Student: The target is a tRNA methyltransferase from Vulcanibacillus modesticaldus, possibly a single domain of it: MNSKLNPITRKFVNQRINTITPAELINLANQYHIPLSIEEAVNIIRILRKEKINIANKHQIMRLIKKIEKVVPPKTFKKIINLLKQF
The starting antibody Fv, numbered sequentially along each chain, is: VH: EVQLQQSGPGLVKPSQTLSLTCAISGDSISGAIILWNWIRQSPSRGLEWLGRTYYISSWRNDYAVSVKSRITINPDTSKNQFSLQLNSVTPEDTAVYYCARSAYEEVGGNILRGIDVWGQGTMVTVSS VL: QAVVTQPASVSGSPGQSITISCTGTSSDVRDFKYVSWYQQHPGKAPKLIIYEVSNRPSGISYRFSGSKSGNTASLTISGLQAEDEANYYCSSGGSRPSFGGGTKVTVL

The predicted pose of the binder on its target:
């Protein structure tokens, strides 16, 4: 997914995705016009914290995306996917 | 021990605004991810969640779709209180109104604890 | 529309166990992880008795237990006592809280 990022940028993104809290996720998503409820953010973070994430691992990322689809409304999921296509 | 004390009029005329206040003791309204709710209950509708306010970098509100065009929930940090305003009431808004707390707890892995503290309830009748 | 449904009533005799179901009615239930149960006696505010399916807050009797299977959560009251006669509400919502219609428990 993000294999074209340089190694320094990839390290920063990996650090953030592996440490982000529900509150930080709500703030981040709001910046991209993706409003999340606290319940949705907590569910996403629970999914993200079950394993160490490497954004260069496309199989891992696709599996995580499928899990996230189950815990957000369809319109929210579509916005998430459209955002992820830009990276 | 956290306690919620409600105040406000019990009779409101149709088309007017219902206003209630919830005073918080034993906790701060500005606490880390605490959700301050309003819920109502009537014989015909049972328990109905109306909305909440909470602080994450700024004050935020979530409102139930059924009332979101008429509802406002405001924090008042100087008084450690939060309020409900429901505009343009009809007799269908007659209910017992509760303020209530729910909390997010990040012990052992991000837990939402449900609505664990309730105010005493305020019966509000909408009638001419 | 209600996100979850409950039976209107359940009854049992003192000392028996009863179970109240709470079944998701839409995709908004989202893995059914945030089920809470509330007890309400007449004229009183609801009281939280179970959160996140099966956790008991401090001060809640061990006679109250919760579980889930698929899209259905259950509250079980063992050793039924007269003071358990009340209305019981489940609450869920993957995006926002939603209450079931309530179940009146009658102790025979």
């Amino acid at each position: 997914m993000n294999s074209k990022l340089n190694p320094i940028t990839r390290k920063f993104v990996n650090q953030r995705i592996n440490t982000i809290t529900p509150a930080e996720l709500i703030n981040l998503a709001n910046q991209y016009h993706i409003p999340l409820s606290i319940e949705e953010a907590v569910n996403i973070i629970r999914i993200l914290r079950k394993e160490k994430i490497n954004i260069a691992n496309k199989h891992q990322i696709m599996r995580l995306i499928k899990k996230i689809e189950k815990v957000v409304p369809p319109k929210t999921f579509k916005k998430i996917i459209n955002l992820l296509k830009q990276f | 021990e956290v306690q919620l004390q409600q105040s406000g009029p019990g009779l409101v005329k149709p088309s007017q605004t219902l206003s209630l206040t919830c005073a918080i003791s034993g906790d701060s309204i500005s606490g880390a991810i605490i959700l301050w709710n309003w819920i109502r209950q009537s014989p015909s509708r049972g328990l109905e969640w109306l909305g909440r306010t909470y602080y994450i970098s700024s004050w935020r509100n979530d409102y139930a779709v059924s009332v979101k065009s008429r509802i406002t929930i405001n924090p008042d940090t100087s008084k450690n209180q939060f309020s409900l305003q429901l505009n343009s009431v009809t007799p269908e808004d007659t209910a017992v109104y509760y303020c209530a707390r729910s909390a997010y707890e990040e012990v052992g892995g991000n837990i939402l604890r449900g609505i664990d503290v309730w105010g005493q309830g305020t019966m509000v009748t909408v009638s001419s | 529309q209600a996100v979850v449904t409950q039976p209107a009533s359940v009854s049992g005799s003192p000392g028996q166990s009863i179970t109240i179901s709470c079944t998701g009615t839409s995709s908004d239930v989202r893995d059914f992880k945030y089920v809470s149960w509330y007890q309400q006696h007449p004229g009183k505010a609801p009281k939280l008795i179970i959160y996140e399916v099966s956790n008991r807050p401090s001060g809640i009797s061990y006679r109250f237990s919760g579980s889930k299977s698929g899209n259905t959560a259950s509250l079980t009251i063992s050793g039924l006592q007269a003071e358990d006669e009340a209305n019981y509400y489940c609450s869920s919502g993957g995006s926002r809280p939603s209450f079931g219609g309530g179940t009146k428990v009658t102790v025979l």

Tutor: The structures and binding effects we discuss all come from computation, not measurement.

Student: Using H: and L: for the heavy and light chains, and no prefix for the target, what does H:I111F + H:L112S do?

Tutor: It is predicted to destabilize the complex severely. In CDR-H3, H:L112 rests against E39, while H:I111 only grazes R46. Serine gives up leucine's greasy surface and phenylalanine adds bulk, but no reliable pose emerges to show which matters.

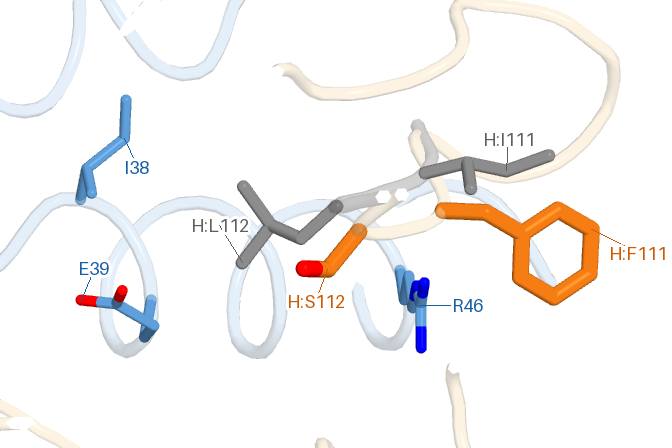
H:L112S and H:I111F near I38, E39 and R46, with old side chains gray, new ones orange and target residues blue. The close-ups each come from a single predicted structure, whose polar contacts are dashed; the text goes by what most predictions agree on, which may be fewer bonds.

Student: What about H:R52S + L:R96S?

Tutor: Predicted affinity decreases. H:R52 in CDR-H2 forms a salt bridge with E39, which a short, neutral serine cannot replace. Position L:96 skims E39 with either side chain. The binder shifts, and H:N110 loses its backbone hydrogen bond to R46. Taking positive charge away from E39 is the likely cost.

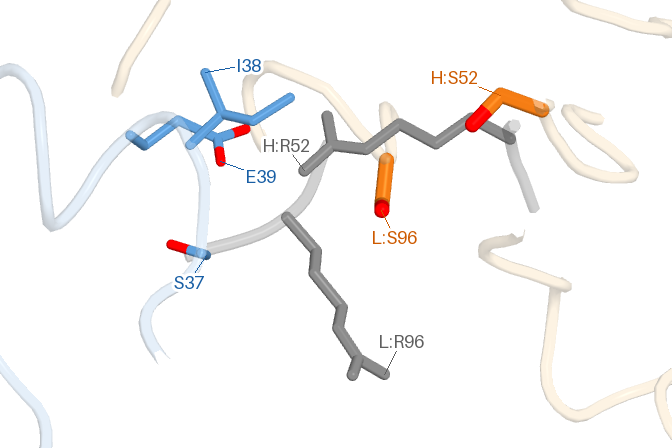
H:R52S and L:R96S beside S37, I38 and E39.

Student: How does H:L35D + L:E52Q fare?

Tutor: It underperforms badly in silico, with no dependable pose. In the starting design, H:L35 in CDR-H1 lies against I38, and L:E52 in CDR-L2 forms a salt bridge with R46. Aspartate puts charge beside a hydrophobic side chain, and glutamine neutralizes the arginine's partner. Either could be responsible.

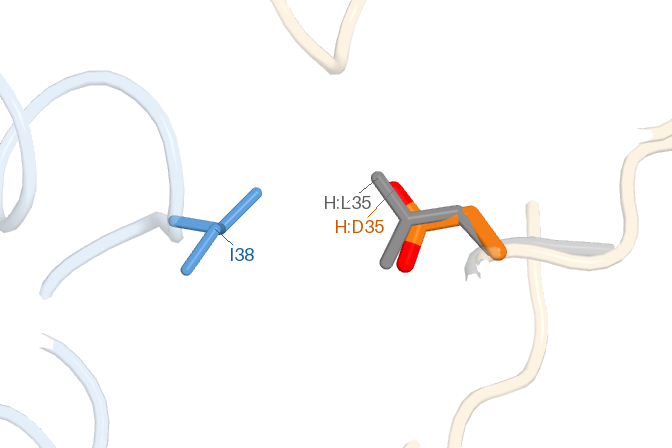
H:L35D near I38, with the variant overlaid on the earlier design's pose.

Student: And H:L112G + L:Y34H?

Tutor: The pair is predicted to be very harmful. Glycine has no side chain to lay against E39. In CDR-L1, histidine keeps the hydrogen bond that L:Y34 makes to N43, but loses the tyrosine's packing against E39 and N43. Backbone hydrogen bonds to R46 and S37 also disappear. I infer that covering this helix matters more than that bond to N43.

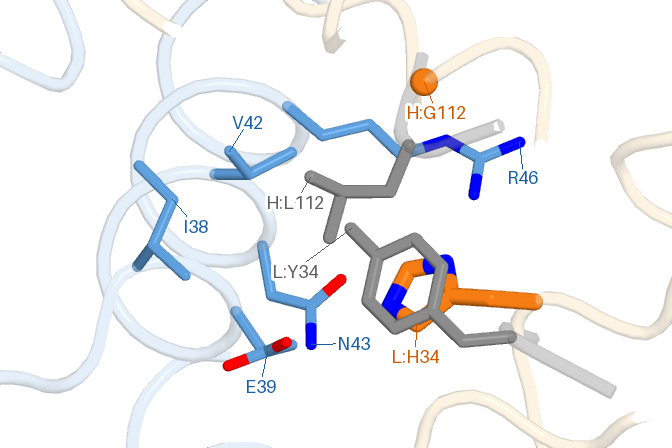
L:Y34H and H:L112G with I38, E39, V42, N43 and R46.

Student: What happens with H:I56D + H:I111T?

Tutor: Predicted affinity falls steeply. H:I56 in CDR-H2 sits against A23, whose methyl group offers aspartate no compensation for shedding water. Threonine also makes H:111, at the fringe near R46, more polar. Without a trustworthy pose, these remain possible explanations.

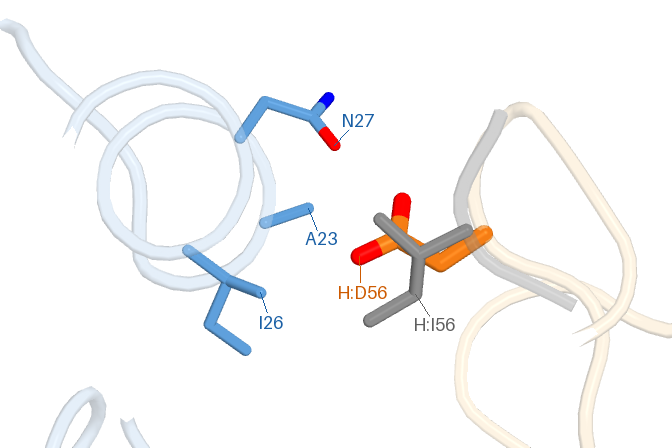
H:I56D near A23, I26 and N27, with the variant placed on the earlier design's pose.

Student: What comes of H:R60Y + L:R30Y + L:S95G?

Tutor: Together they are predicted to destabilize the complex greatly. In the starting design, H:R60 hydrogen-bonds to N27 and L:R30 leans on V71. L:S95 in CDR-L3 hydrogen-bonds to E40 and, through a backbone link, to S37. Rigid rings replace the flexible arginines and the serine hydroxyl vanishes, but no credible pose is available to apportion blame.

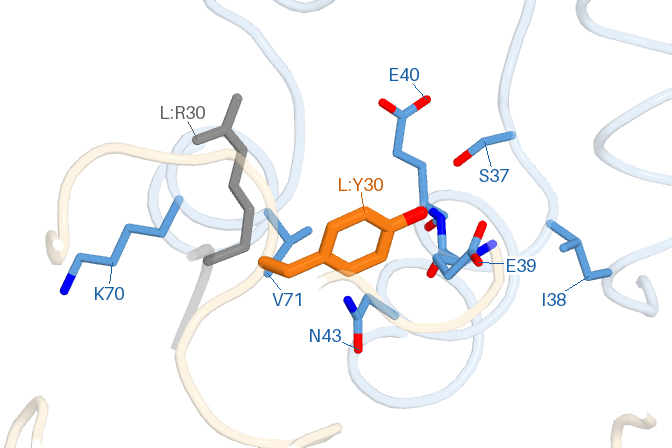
L:R30Y on the earlier design's pose, with target residues including N43, K70 and V71.

Student: How about H:N110T + H:L112T?

Tutor: This underperforms the running best, still the starting design, in silico. H:N110 touches P22 and makes the backbone hydrogen bond to R46, while H:L112 covers E39. Neither threonine holds a stable contact. The pose moves and H:R113 ends up near the like-charged R46, so short, branched residues may seat this loop poorly.

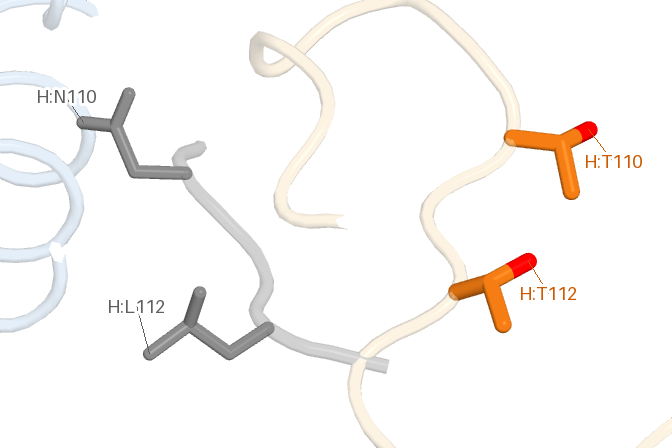
H:N110T and H:L112T, with the old binder laid onto the new pose and no target residue near enough to draw.

Student: Suppose the pairing is H:N110T + L:S95D?

Tutor: That is predicted to be harmful. Threonine again loses P22 and R46. Aspartate at L:95 touches S37 but gives up serine's hydrogen bonds and brings negative charge close to E39. A hydroxyl can donate a hydrogen bond to a glutamate, whereas a carboxylate is repelled, which probably contributes.

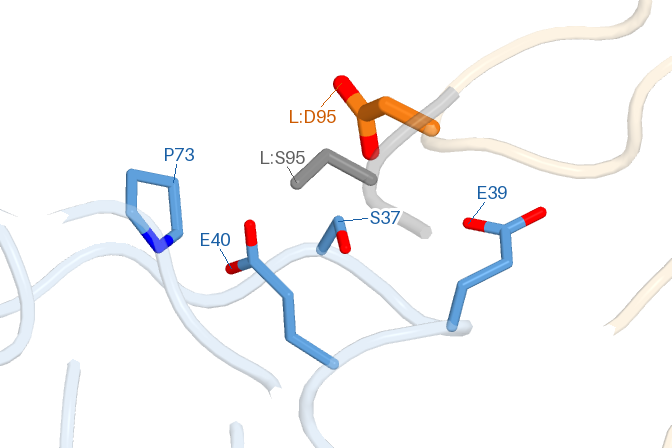
L:S95D among S37, E39, E40 and P73.

Student: What does the trial of L:R30K + L:D31Y show?

Tutor: Predicted affinity goes down. In CDR-L1, lysine keeps the contact with V71 and adds K70, while tyrosine loses the faint touch of L:D31 on V71. These local changes explain little. The cost may lie in CDR-L3, where L:S95 loses its backbone bond to S37 and its packing against E40.

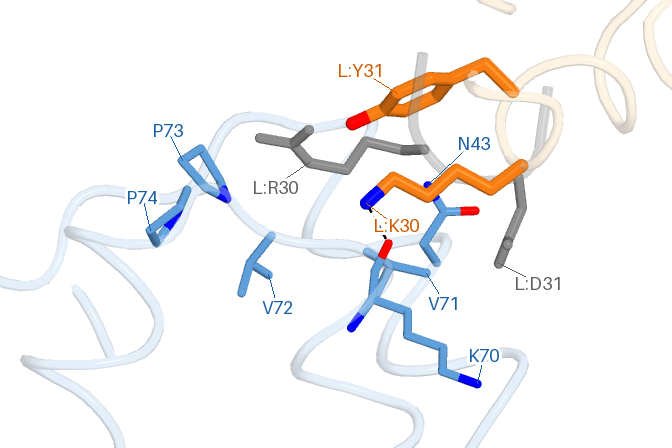
L:R30K and L:D31Y near N43 and the stretch from K70 to P74.

Student: And L:F32L + L:G93S?

Tutor: This is predicted to stabilize the complex, and it becomes the running best. L:G93 in CDR-L3 hardly reaches E39, whereas serine nestles against it and forms a hydrogen bond. H:E106 also picks up T21. Position L:32 has no lasting target contact before or after. A small donor beside the glutamate is the likelier explanation, though the mutations are not tested apart.

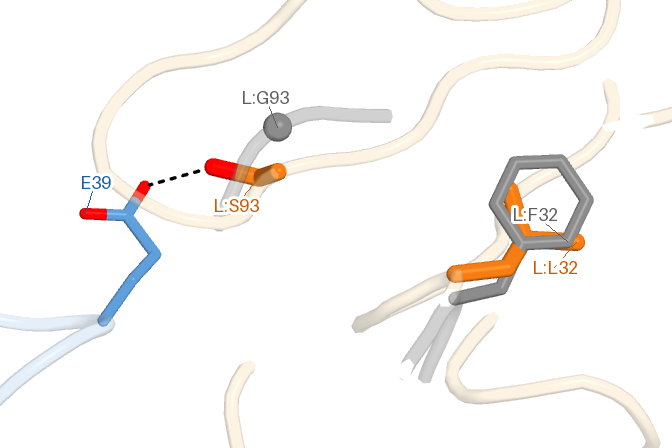
L:G93S and L:F32L, shown with E39.

Student: On that background, what does H:L112V + L:S95Q do?

Tutor: Predicted affinity drops sharply. Leucine here contacts I38 and E39, but the shorter valine only brushes V42 and R46. Glutamine lies against E40 and P73 without serine's hydrogen bonds, and L:Y34 loses its hold on E39 and V42. Keeping a residue hydrophobic or polar seems insufficient when its length changes.

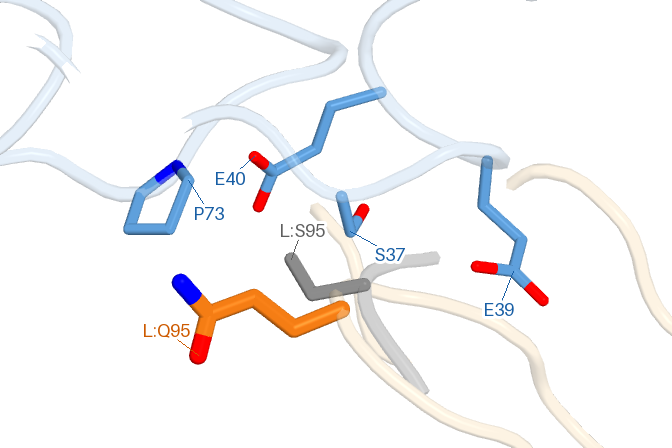
L:S95Q next to S37, E39, E40 and P73.

Student: What about H:N110V + L:R30E?

Tutor: The variant underperforms in silico. Valine retains the backbone bond to R46 and trades P22 for V42 and I45, which looks reasonable for a hydrophobic residue. Glutamate loses the contact L:R30 has with K70, despite the opposite charges. That suggests arginine offers reach and surface here, although H:I56 also leaves I26 and H:L112 leaves I38.

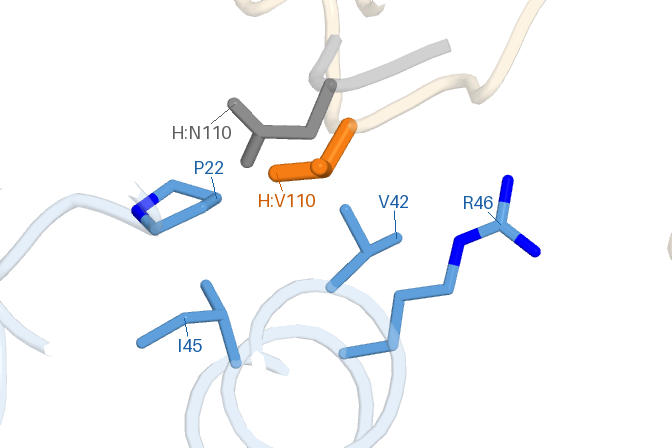
H:N110V with P22, V42, I45 and R46.

Student: How does L:K33L + L:Y34F turn out?

Tutor: It is predicted to be helpful and becomes the running best. Phenylalanine gives up tyrosine's hydrogen bonds to N43 and the E39 backbone, yet still covers E39, V42 and N43. The ring thus seems more important than the hydroxyl. Position L:33 stays peripheral, but leucine removes a positive charge that lies near R46 and K50 in the starting design. Either mutation could supply the gain.

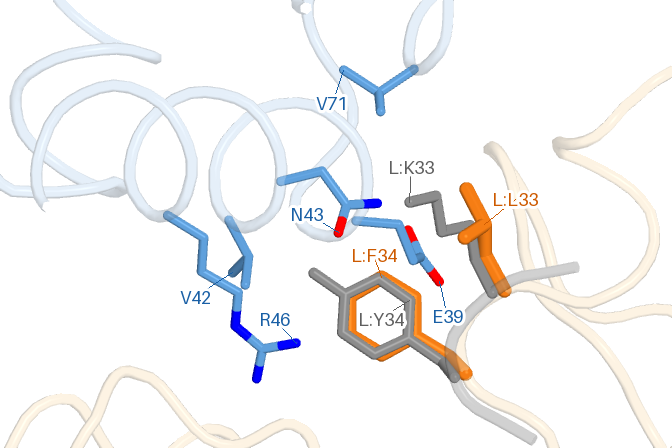
L:Y34F and L:K33L with E39, V42, N43, R46 and V71.

Student: What is the effect of H:S58R + H:I111L + H:I115M?

Tutor: Predicted affinity increases, so these mutations are carried forward. H:S58 in CDR-H2 has no persistent contact, while the much longer arginine hydrogen-bonds to N30. H:111 still only grazes R46, H:115 stays off the target, and H:N110 lets go of P22. The added reach to N30 is the most visible explanation, but the others could help by shaping CDR-H3.

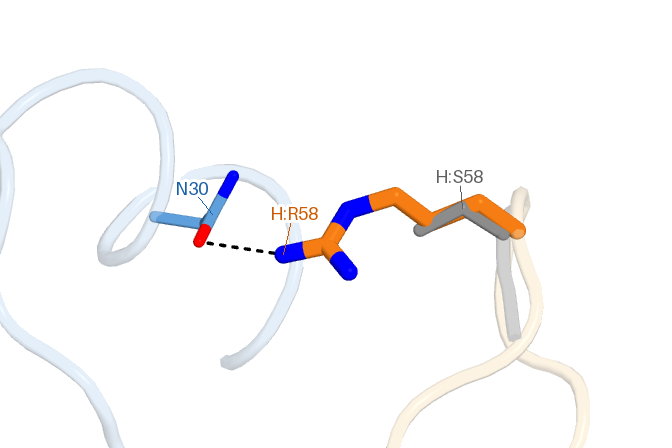
H:S58R with N30.

Student: And L:F34Y + L:S95G?

Tutor: The combination is predicted to destabilize the complex strongly. Tyrosine regains its hydrogen bonds and also touches R46, but glycine loses serine's bonds to S37 and E40. The links from L:S93 to E39 and from H:R58 to N30 go too. Since earlier running bests accommodate tyrosine, I suspect the glycine more.

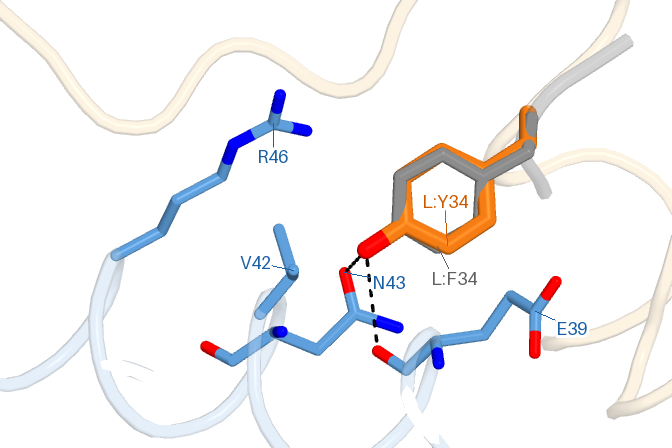
L:F34Y against E39, V42, N43 and R46.

Student: What does H:E106D + H:L112E + L:R30K give?

Tutor: It underperforms by a wide margin in silico. H:106 stays marginal near T21. Glutamate at H:112 abandons E39, as like charges might, and scarcely reaches R46. Lysine at L:30 gains a salt bridge with E69 and keeps K70, but loses V71 and V72. The bond from H:R58 to N30 also breaks. The new salt bridge apparently cannot offset these losses.

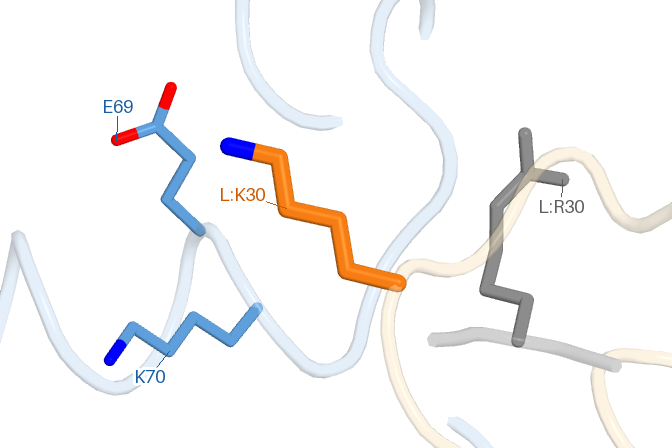
L:R30K near E69 and K70, with the old binder superimposed on the new pose.

Student: Which design comes out best overall?

Tutor: The one carrying H:S58R + H:I111L + H:I115M + L:F32L + L:K33L + L:Y34F + L:G93S. It far outperforms the start in silico, with a confidently predicted interface. Its sequence is: VH: EVQLQQSGPGLVKPSQTLSLTCAISGDSISGAIILWNWIRQSPSRGLEWLGRTYYISRWRNDYAVSVKSRITINPDTSKNQFSLQLNSVTPEDTAVYYCARSAYEEVGGNLLRGMDVWGQGTMVTVSS VL: QAVVTQPASVSGSPGQSITISCTGTSSDVRDLLFVSWYQQHPGKAPKLIIYEVSNRPSGISYRFSGSKSGNTASLTISGLQAEDEANYYCSSSGSRPSFGGGTKVTVL

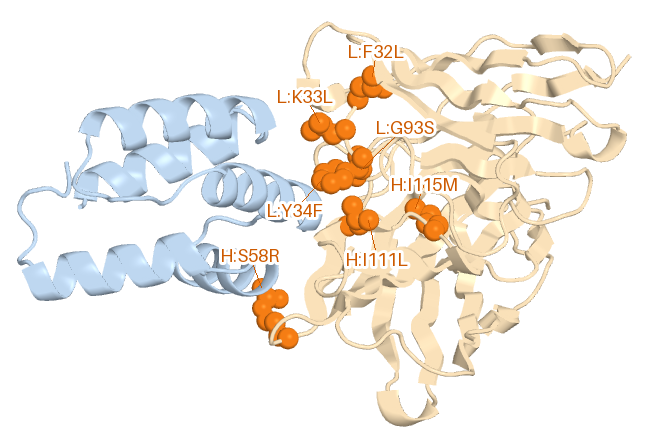
The whole final complex, with the target pale blue, the binder pale orange and side chains that differ from the start as orange spheres.

Student: So what does this target want from a binder?

Tutor: The predictions favor surrounding E39 with complementary side chains: a positive arginine at H:52, a small hydrogen-bond donor at L:93, leucine at H:112 and a ring at L:34 that also covers V42 and N43. Nearby, serine at L:95 engages S37 and E40, and H:Y104 spreads over P22, I38 and V42. R46 pairs with glutamate at L:52 and keeps a backbone bond with H:N110.

On the helix running from P22 to N30, they favor hydrophobic H:I33 and H:I56 against A23, with long arginines at H:60 and H:58 reaching N27 and N30. Arginine at L:30 suits the stretch from K70 to V72.

They disfavor acidic residues beside E39 or hydrophobic patches, and losing the charged partners of E39 and R46. Every variant replacing H:L112, L:S95, H:N110 or L:R30 underperforms in silico, so those are worth preserving. Because mutations always come in groups, each single-position preference remains an inference.